The target is a bacterial PIN domain-containing protein. Its binding site spans several helices and adjoining loops, mixing hydrophobic and charged side chains.

Target sequence: MRRDRYLFDTHALIFWSNKLSVSAEFITFFDEQDRQGTLFVSSISFWEIAFLVQKKRLDLTDVHAWKNELFHHTNLHLIDPSASDMIDSTMLPPHHQDPFDRLLITQANRNGLILVTRDLEIQKYEVARIWL

Starting antibody Fv: VH: QVQLVQSGAEVKKPGSSVKVSCKASGGSISFYSIHWVRQAPGQGLEWIGRILLMLNYENYNQKFKGRATITADKSTSTAYMELSSLRSEDTAVYYCARDIGIGYSPAAYWGQGTLVTVSS VL: QIQLTQSPSSLSASVGDRVTITCSASSSIIVVYWYQQKPGKAPKAWIYYTNKLESGVPSRFSGSGSGTDYTLTISSLQPEDFATYYCQQLSNNLFTFGGGTKVEIK

A model of the two together, with the target as the first chain:
């Protein structure tokens, strides 16, 4: 029987990993998905995190070290965007301007993943999504 | 591998301040929350507050409104808790505790504790 | 703020007894965490997500509950289980501890 598989957006990753500003239900559900190997993160999220550090919205001394710690303590699956993913993301309807989110939507659809996001603009797209 | 080593015991007069340190090893202090918890003699555990440097985030138990300040210095991997306007009821062992991420309790590792005694 | 009330506040039991301690929340919560503290020592993380044992915790310990009522159970009390047990919850970024249950061996 096929299990649902989930892709975090960048904010979901940050808040889940820090037990901050998400419900206990959110935390426990996605901890279980991680344990089962059904929880995914995109390399695009680390690109966005690096930008947030550059803009001083995150205070991380070393984003590589943080990434390595995260994967050391979890069973998260990392997915990379393909050239087709990058091209197709530019062709999405123009409801959402953030290129990071557009790439995540495209990866979620191509890989059959449920996008974990609280961004209401994403509901205008044909993408499976959840927020607990 | 994760260790939290706290500063030594202190004796303080009422009305003064105390600053307890907590040096962390086994990872960057920026990546994980540091909590402060106290325990008065013969009493239970009481959460004071949390700092998460990565997000420039700190929050406090309302009971300590305006008296507690939690800070951290990533260059020395040390967190601090300062409690001002000390009273005799602030006599307690003060603990730091560290979250180490997913699939763990929010206070997975604890420092050895720092006794602060407030007496005239 | 959610308050956690533990009961009993203390108990005495014999080696081999089944011991149950409770943690009641003032309003519904999703999970609790349990900590064991021996005299003169810092607390240790013991049970997370209501029913999952931390590494090294003996299988005689179990946790259960939902909503407002949670329990920690020791199926066959051992001398090393003499300690105080605290429940804790996280809600709206605020942490709350229960008052503790002291377990003494007769």
């Amino acid at each position: 029987m096929r299990r649902d598989r989930y892709l975090f957006d960048t904010h979901a990753l940050i808040f889940w990993s820090n037990k901050l500003s998400v419900s206990a239900e959110f935390i426990t559900f996605f901890d279980e998905q991680d344990r089962q190997g059904t929880l995914f993160v995109s390399s695009i999220s680390f690109w966005e995190i690096a930008f947030l550090v550059q803009k001083k919205r995150l205070d991380l001394t070393d984003v590589h070290a943080w990434k390595n710690e995260l994967f050391h303590h979890t069973n998260l699956h990392l997915i990379d965007p393909s050239a087709s993913d990058m091209i197709d993301s530019t062709m999405l309807p123009p409801h959402h301007q953030d290129p990071f989110d557009r790439l995540l939507i495209t990866q979620a659809n191509r890989n059959g993943l449920i996008l974990v996001t609280r961004d209401l603009e994403i509901q205008k797209y044909e993408v499976a999504r959840i927020w607990l | 591998q994760v260790q939290l080593v706290q500063s030594g015991a202190e004796v303080k007069k009422p009305g003064s301040s105390v600053k307890v340190s907590c040096k962390a090893s086994g990872g960057s202090i920026s990546f994980y929350s540091i909590h402060w918890v106290r325990q008065a003699p013969g009493q239970g555990l009481e959460w004071i507050g949390r700092i998460l440097l990565m997000l420039n985030y700190e929050n406090y138990n309302q009971k300590f409104k305006g008296r507690a300040t939690i800070t951290a210095d990533k260059s020395t991997s040390t967190a601090y808790m300062e409690l001002s306007s000390l009273r005799s009821e602030d006599t307690a062992v003060y603990y730091c505790a560290r979250d180490i991420g997913i699939g763990y309790s929010p206070a997975a590792y604890w420092g050895q504790g720092t006794l602060v005694t407030v007496s005239s | 703020q959610i308050q956690l009330t533990q009961s009993p506040s203390s108990l005495s039991a014999s080696v081999g007894d089944r011991v149950t301690i409770t943690c009641s929340a003032s309003s519904s919560i999703i999970v609790v965490y349990w900590y064991q503290q021996k005299p003169g020592k810092a607390p240790k993380a013991w049970i997370y997500y209501t029913n999952k044992l931390e590494s090294g915790v003996p299988s005689r310990f179990s946790g259960s509950g939902s909503g407002t009522d949670y329990t920690l159970t020791i199926s066959s009390l051992q001398p090393e289980d003499f300690a105080t047990y605290y429940c804790q919850q996280l809600s709206n970024n605020l942490f709350t501890f229960g008052g503790g249950t002291k377990v003494e061996i007769k």

All structures and outcomes here are computed, and none has been checked by experiment. Binder residues carry H: (heavy) or L: (light), while target residues have no prefix. Numbering is sequential along each chain. Each mutant is made from, and compared with, the running best, initially the starting Fv.

## Mutant 1: CDR-L1 and CDR-L3

Could you tell me whether L:I30->F + L:N93->D improves affinity?

Prediction: Yes, computed affinity improves.

L:F30 offers a broader, aromatic surface to the same helical residues, A24 and E25. L:D93 adds a charge while keeping the L20 contact and hydrogen bonds to S21, and L:Y49 loses contact with T28. This comparison cannot credit either replacement alone. Both carry forward.

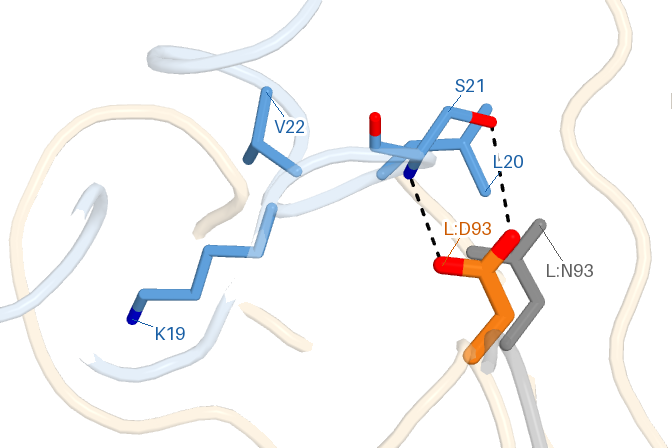
L:N93->D beside target K19, L20, S21 and V22, with the old side chain gray, the new one orange and target residues blue. Here and below, any dashes link polar atoms that lie close in one sampled model; the text goes by what most predictions agree on, which may be fewer bonds.

## Mutant 2: CDR-H3 and CDR-L3

Can I order H:I102->L + L:D93->N without worrying about losing binding?

Prediction: No, binding likely drops.

H:L102 keeps S17 but trades E69 and L70 for W16 and T74. L:N93 makes the same contacts as the aspartate. The altered branching, the lost charge or both may be responsible, and neither replacement is kept.

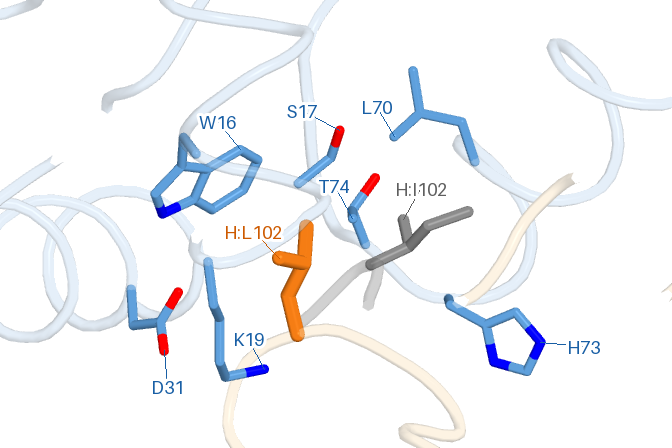
H:I102->L among target W16, S17, L70 and T74.

## Mutant 3: CDR-L3

What verdict would you give L:D93->G?

Prediction: Unfavourable; modelled binding falls sharply.

L:D93 lies against L20 and hydrogen-bonds to S21. With glycine, the binder cannot be placed reliably. Losing those side-chain bonds and loosening the loop are plausible causes. Aspartate stays.

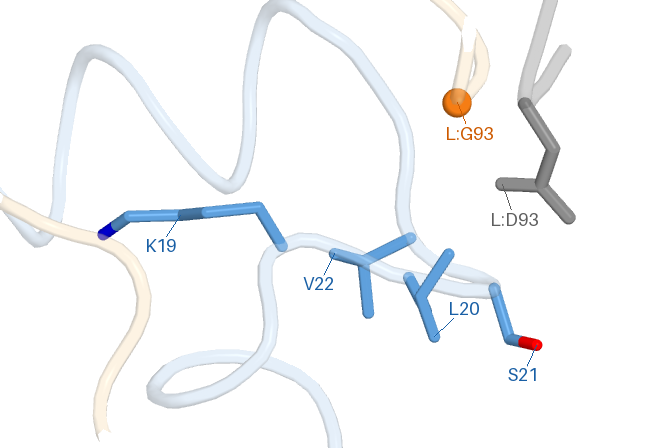
L:D93->G beside the target loop from K19 to V22.

## Mutant 4: CDR-H2

What's the likely effect of H:R50->N?

Prediction: Likely a loss in binding.

H:R50 only grazes N18, K19 and L20, but the shorter asparagine makes no consistent contact at all. Elsewhere, H:K74 gains contact with D59 and H:I102 trades E69 for T74. Arginine's reach or charge seems useful, and it stays.

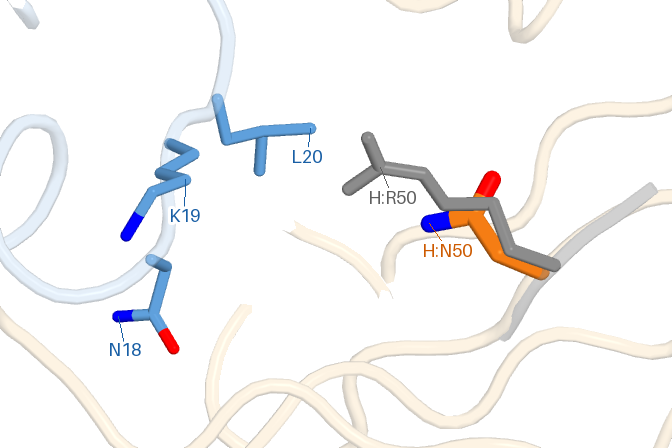
H:R50->N near target N18, K19 and L20.

## Mutant 5: CDR-H1

Does the H:S33->P variant bind more tightly than the running best?

Prediction: Yes, it is expected to bind much more tightly.

Serine has no lasting target contact, whereas proline rests against N18. K19 gains a salt bridge from H:D99 and a hydrogen bond from the H:G101 backbone. H:I102 moves from E69 and L70 to W16, and L:D93 leaves L20. The rigid ring may fill a gap and help seat CDR-H3. H:P33 carries forward.

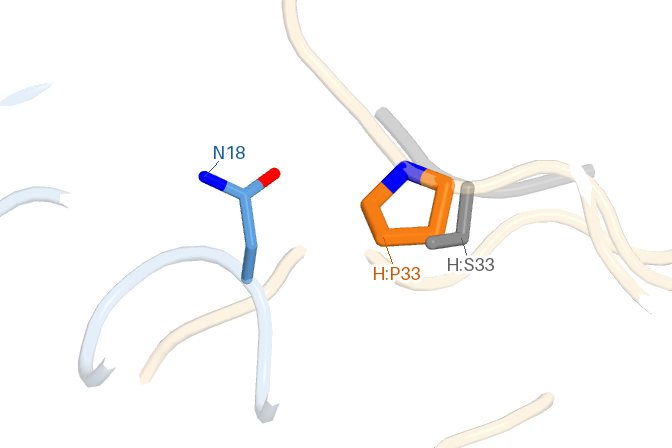
H:S33->P next to target N18.

## Mutant 6: CDR-L1

Is it correct to say that L:F30->I outperforms the running best?

Prediction: No, it is predicted to underperform.

L:F30 now covers A24, E25 and T28, while isoleucine misses T28. The ring's longer reach along the helix may contribute to its advantage. Phenylalanine stays.

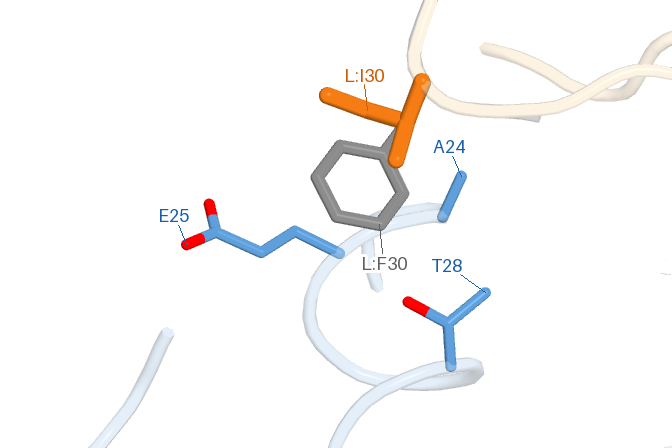
L:F30->I against target A24, E25 and T28.

## Mutant 7: CDR-L2

Could you tell me whether L:Y49->L improves affinity?

Prediction: No, computed affinity is steady.

Leucine still contacts T28 and D31 but cannot make tyrosine's hydrogen bond to D31. H:G103 also loses its bond to D31, and L:F30 leaves T28. New contacts with K19 from H:P106 and L:L90 may compensate. The running best keeps tyrosine.

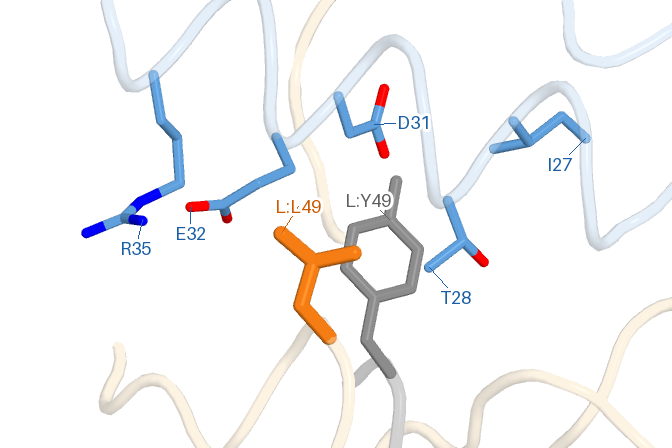
L:Y49->L near target I27, T28 and D31.

## Mutant 8: CDR-H1

Can I order H:F31->W without risking a loss of binding?

Prediction: No, binding is expected to drop.

H:F31 nestles against L60, A65, W66 and E69, a largely hydrophobic patch. Tryptophan keeps the helical contacts but loses L60 in the loop, suggesting that the larger ring fits less well. Phenylalanine remains.

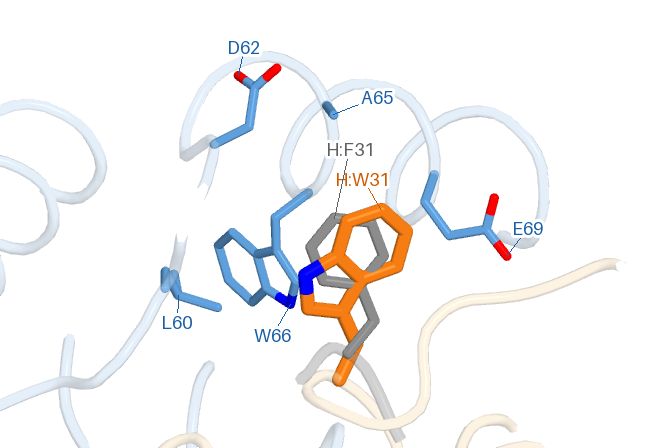
H:F31->W among target L60, A65, W66 and E69.

## Mutant 9: CDR-H2 and CDR-H3

What verdict would you give H:L55->Y + H:D99->E?

Prediction: Unfavourable; modelled binding goes down steeply.

H:Y55 keeps leucine's partners I14 and L58, reaches L20, and hydrogen-bonds to N18 and the I14 backbone. H:E99 preserves the K19 salt bridge. However, the backbone hydrogen bonds from H:G101 to K19 and H:G103 to D31 disappear. Either larger side chain could be unsettling CDR-H3, and neither is kept.

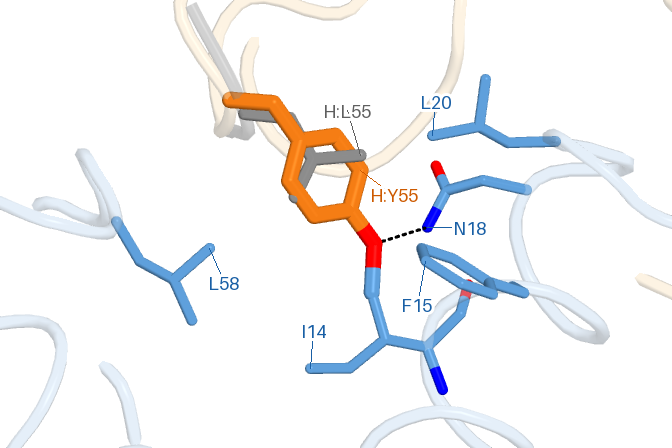
H:L55->Y among target I14, N18, L20 and L58.

## Mutant 10: CDR-H2

What's the likely effect of H:Y57->I?

Prediction: Likely weaker binding.

Both side chains touch L20, and L:D93 even gains a hydrogen bond to S21, so the contacts do not explain the loss. Perhaps a flat ring covers L20 better. Tyrosine stays.

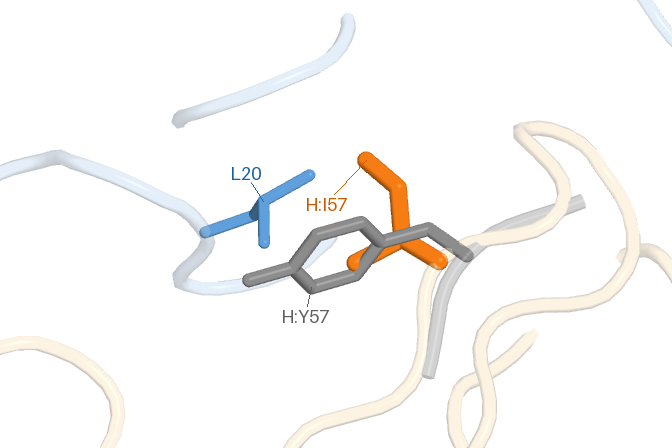
H:Y57->I beside target L20.

## Mutant 11: CDR-L1

Does the L:Y33->A variant bind more tightly than the running best?

Prediction: No; predicted binding is weaker.

Neither residue consistently touches the target, yet the binder shifts. H:S28 picks up D59, while H:F31 loses A65 and E69 and H:Y32 loses E69. The tyrosine may support the binding loops from within the Fv, and it is retained.

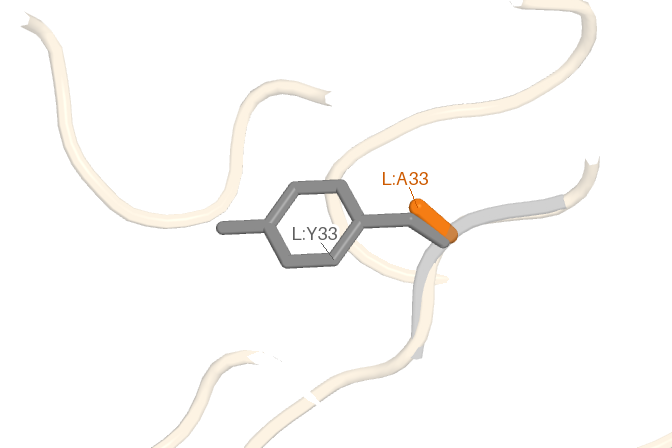
L:Y33->A with the old binder laid onto the new pose and no target residue close enough to draw.

## Mutant 12: CDR-L3

Is it correct to say that L:L90->N outperforms the running best?

Prediction: No, it is expected to underperform by a wide margin.

L:L90 only brushes K19, A24 and I27, but with asparagine the complex has no dependable arrangement. A polar amide may disturb hydrophobic packing that shapes this loop. Leucine stays.

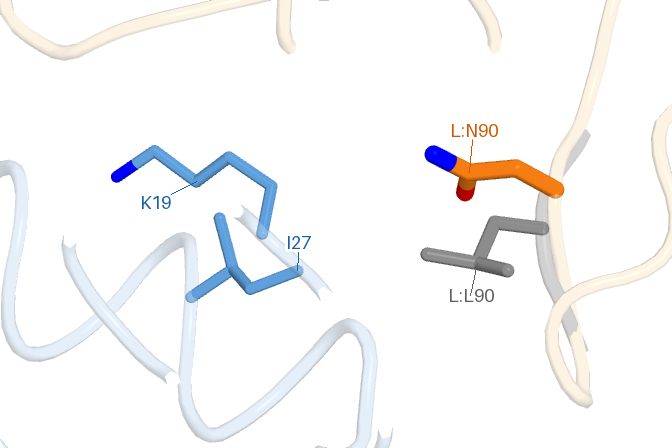
L:L90->N near target K19 and I27.

## Mutant 13: CDR-L1

Could you tell me whether L:F30->L improves affinity?

Prediction: No, computed affinity drops sharply.

Leucine meets A24, E25 and T28 as phenylalanine does, and L:V31 also reaches T28, so the contacts leave the drop unexplained. Since isoleucine also loses, aromatic shape probably matters beyond simply reaching T28. L:F30 remains.

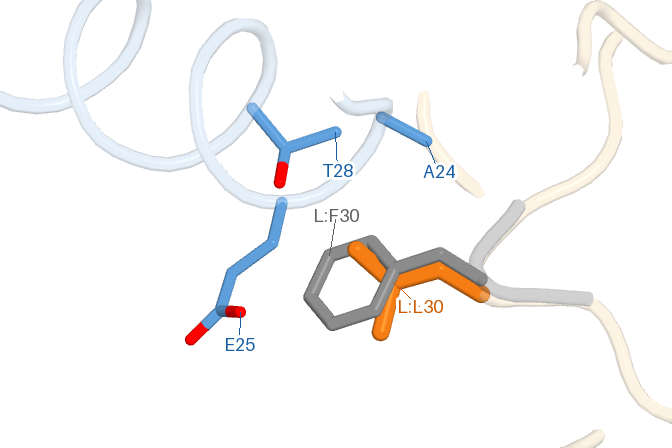
L:F30->L against target A24, E25 and T28.

## Mutant 14: CDR-L2 and CDR-L3

Can I order L:K52->H + L:D93->I without worrying about losing binding?

Prediction: No, binding likely drops a great deal.

L:H52 removes a positive charge near R35. L:I93 touches L20 but gives up the hydrogen bond to the S21 backbone. The bonds from H:R50 to K19 and H:G103 to D31 also vanish. The glycine result points toward the loss of L:D93, though these replacements are not separated. Neither is kept.

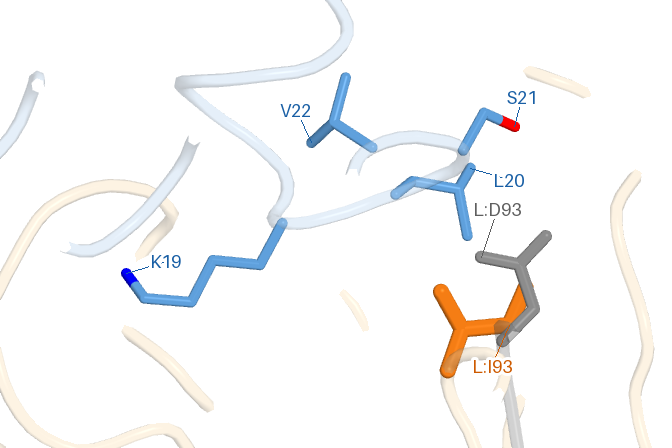
L:D93->I beside target K19, L20, S21 and V22.

## Mutant 15: CDR-H2

What verdict would you give H:L53->K?

Prediction: Neutral; modelled binding is flat.

Leucine skims D59, whereas lysine forms a salt bridge with it and H:N56 adds a hydrogen bond. The cost of stripping water from these groups may cancel the benefit. The running best is unchanged.

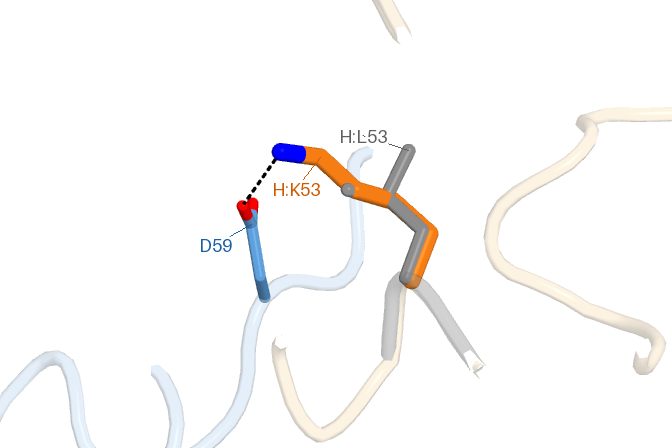
H:L53->K next to target D59.

## Mutant 16: CDR-H2

What's the likely effect of H:L52->V?

Prediction: Likely a gain in binding.

Valine keeps N18 and releases L20. H:L55 now reaches F15, and L:K52 no longer sits near the like-charged R35. The shorter side chain may let CDR-H2 settle closer to the helix. H:V52 carries forward.

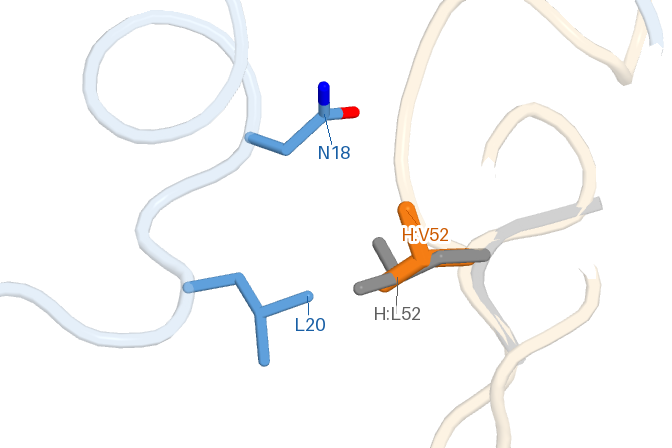
H:L52->V near target N18 and L20.

## Mutant 17: CDR-H2

Does the H:V52->H variant bind more tightly than the running best?

Prediction: No; predicted binding is far weaker.

Histidine touches L20 as well as N18, while H:L55 gains N18 and L:D93 gains L20. However, H:P33 loses N18, H:L55 loses F15, and H:R50 loses its hydrogen bond to the K19 backbone. The bulkier, polar ring probably crowds its neighbours. Valine stays.

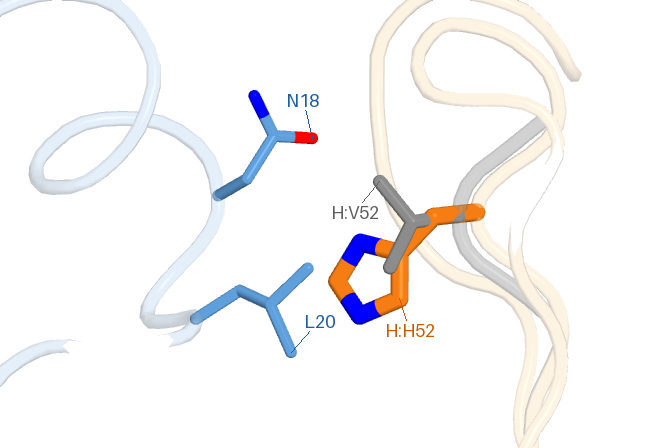
H:V52->H near target N18 and L20.

## What the target wants

The overall best is mutant 16, predicted to bind far better than the start. It carries H:S33->P + H:L52->V + L:I30->F + L:N93->D.

Final sequence: VH: QVQLVQSGAEVKKPGSSVKVSCKASGGSISFYPIHWVRQAPGQGLEWIGRIVLMLNYENYNQKFKGRATITADKSTSTAYMELSSLRSEDTAVYYCARDIGIGYSPAAYWGQGTLVTVSS VL: QIQLTQSPSSLSASVGDRVTITCSASSSIFVVYWYQQKPGKAPKAWIYYTNKLESGVPSRFSGSGSGTDYTLTISSLQPEDFATYYCQQLSNDLFTFGGGTKVEIK

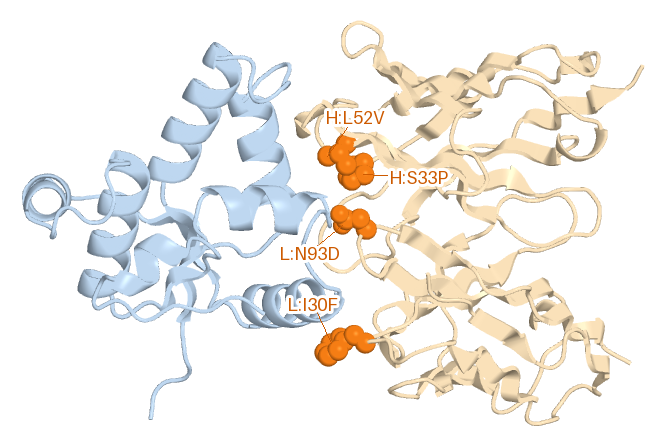
The final complex, with the target pale blue, the binder pale orange and side chains that differ from the start as orange spheres.

Around N18, the predictions favour compact nonpolar side chains, H:P33 and H:V52. The adjoining loop takes polar partners: H:D99, H:R50 and the H:G101 backbone hold K19, and L:D93 accepts a hydrogen bond from S21. Aromatic rings are preferred at L:F30 over A24, E25 and T28, at H:F31 by L60 and W66, and at H:Y57 on L20.

In the final model, hydrophobic H:M54 and H:L55 cover I14 and L58, H:I102 meets W16, and H:K74 pairs with D59, though none is varied alone. L:Y49 tolerates leucine, and H:L53 tolerates lysine.

The predictions argue against extra bulk at H:31 and H:52, leucine or isoleucine at L:30, and removing the polar side chain at L:93. They also favour keeping L:Y33 and L:L90 despite their scant contact with the target. An added hydrogen bond or salt bridge does not by itself bring better predicted binding.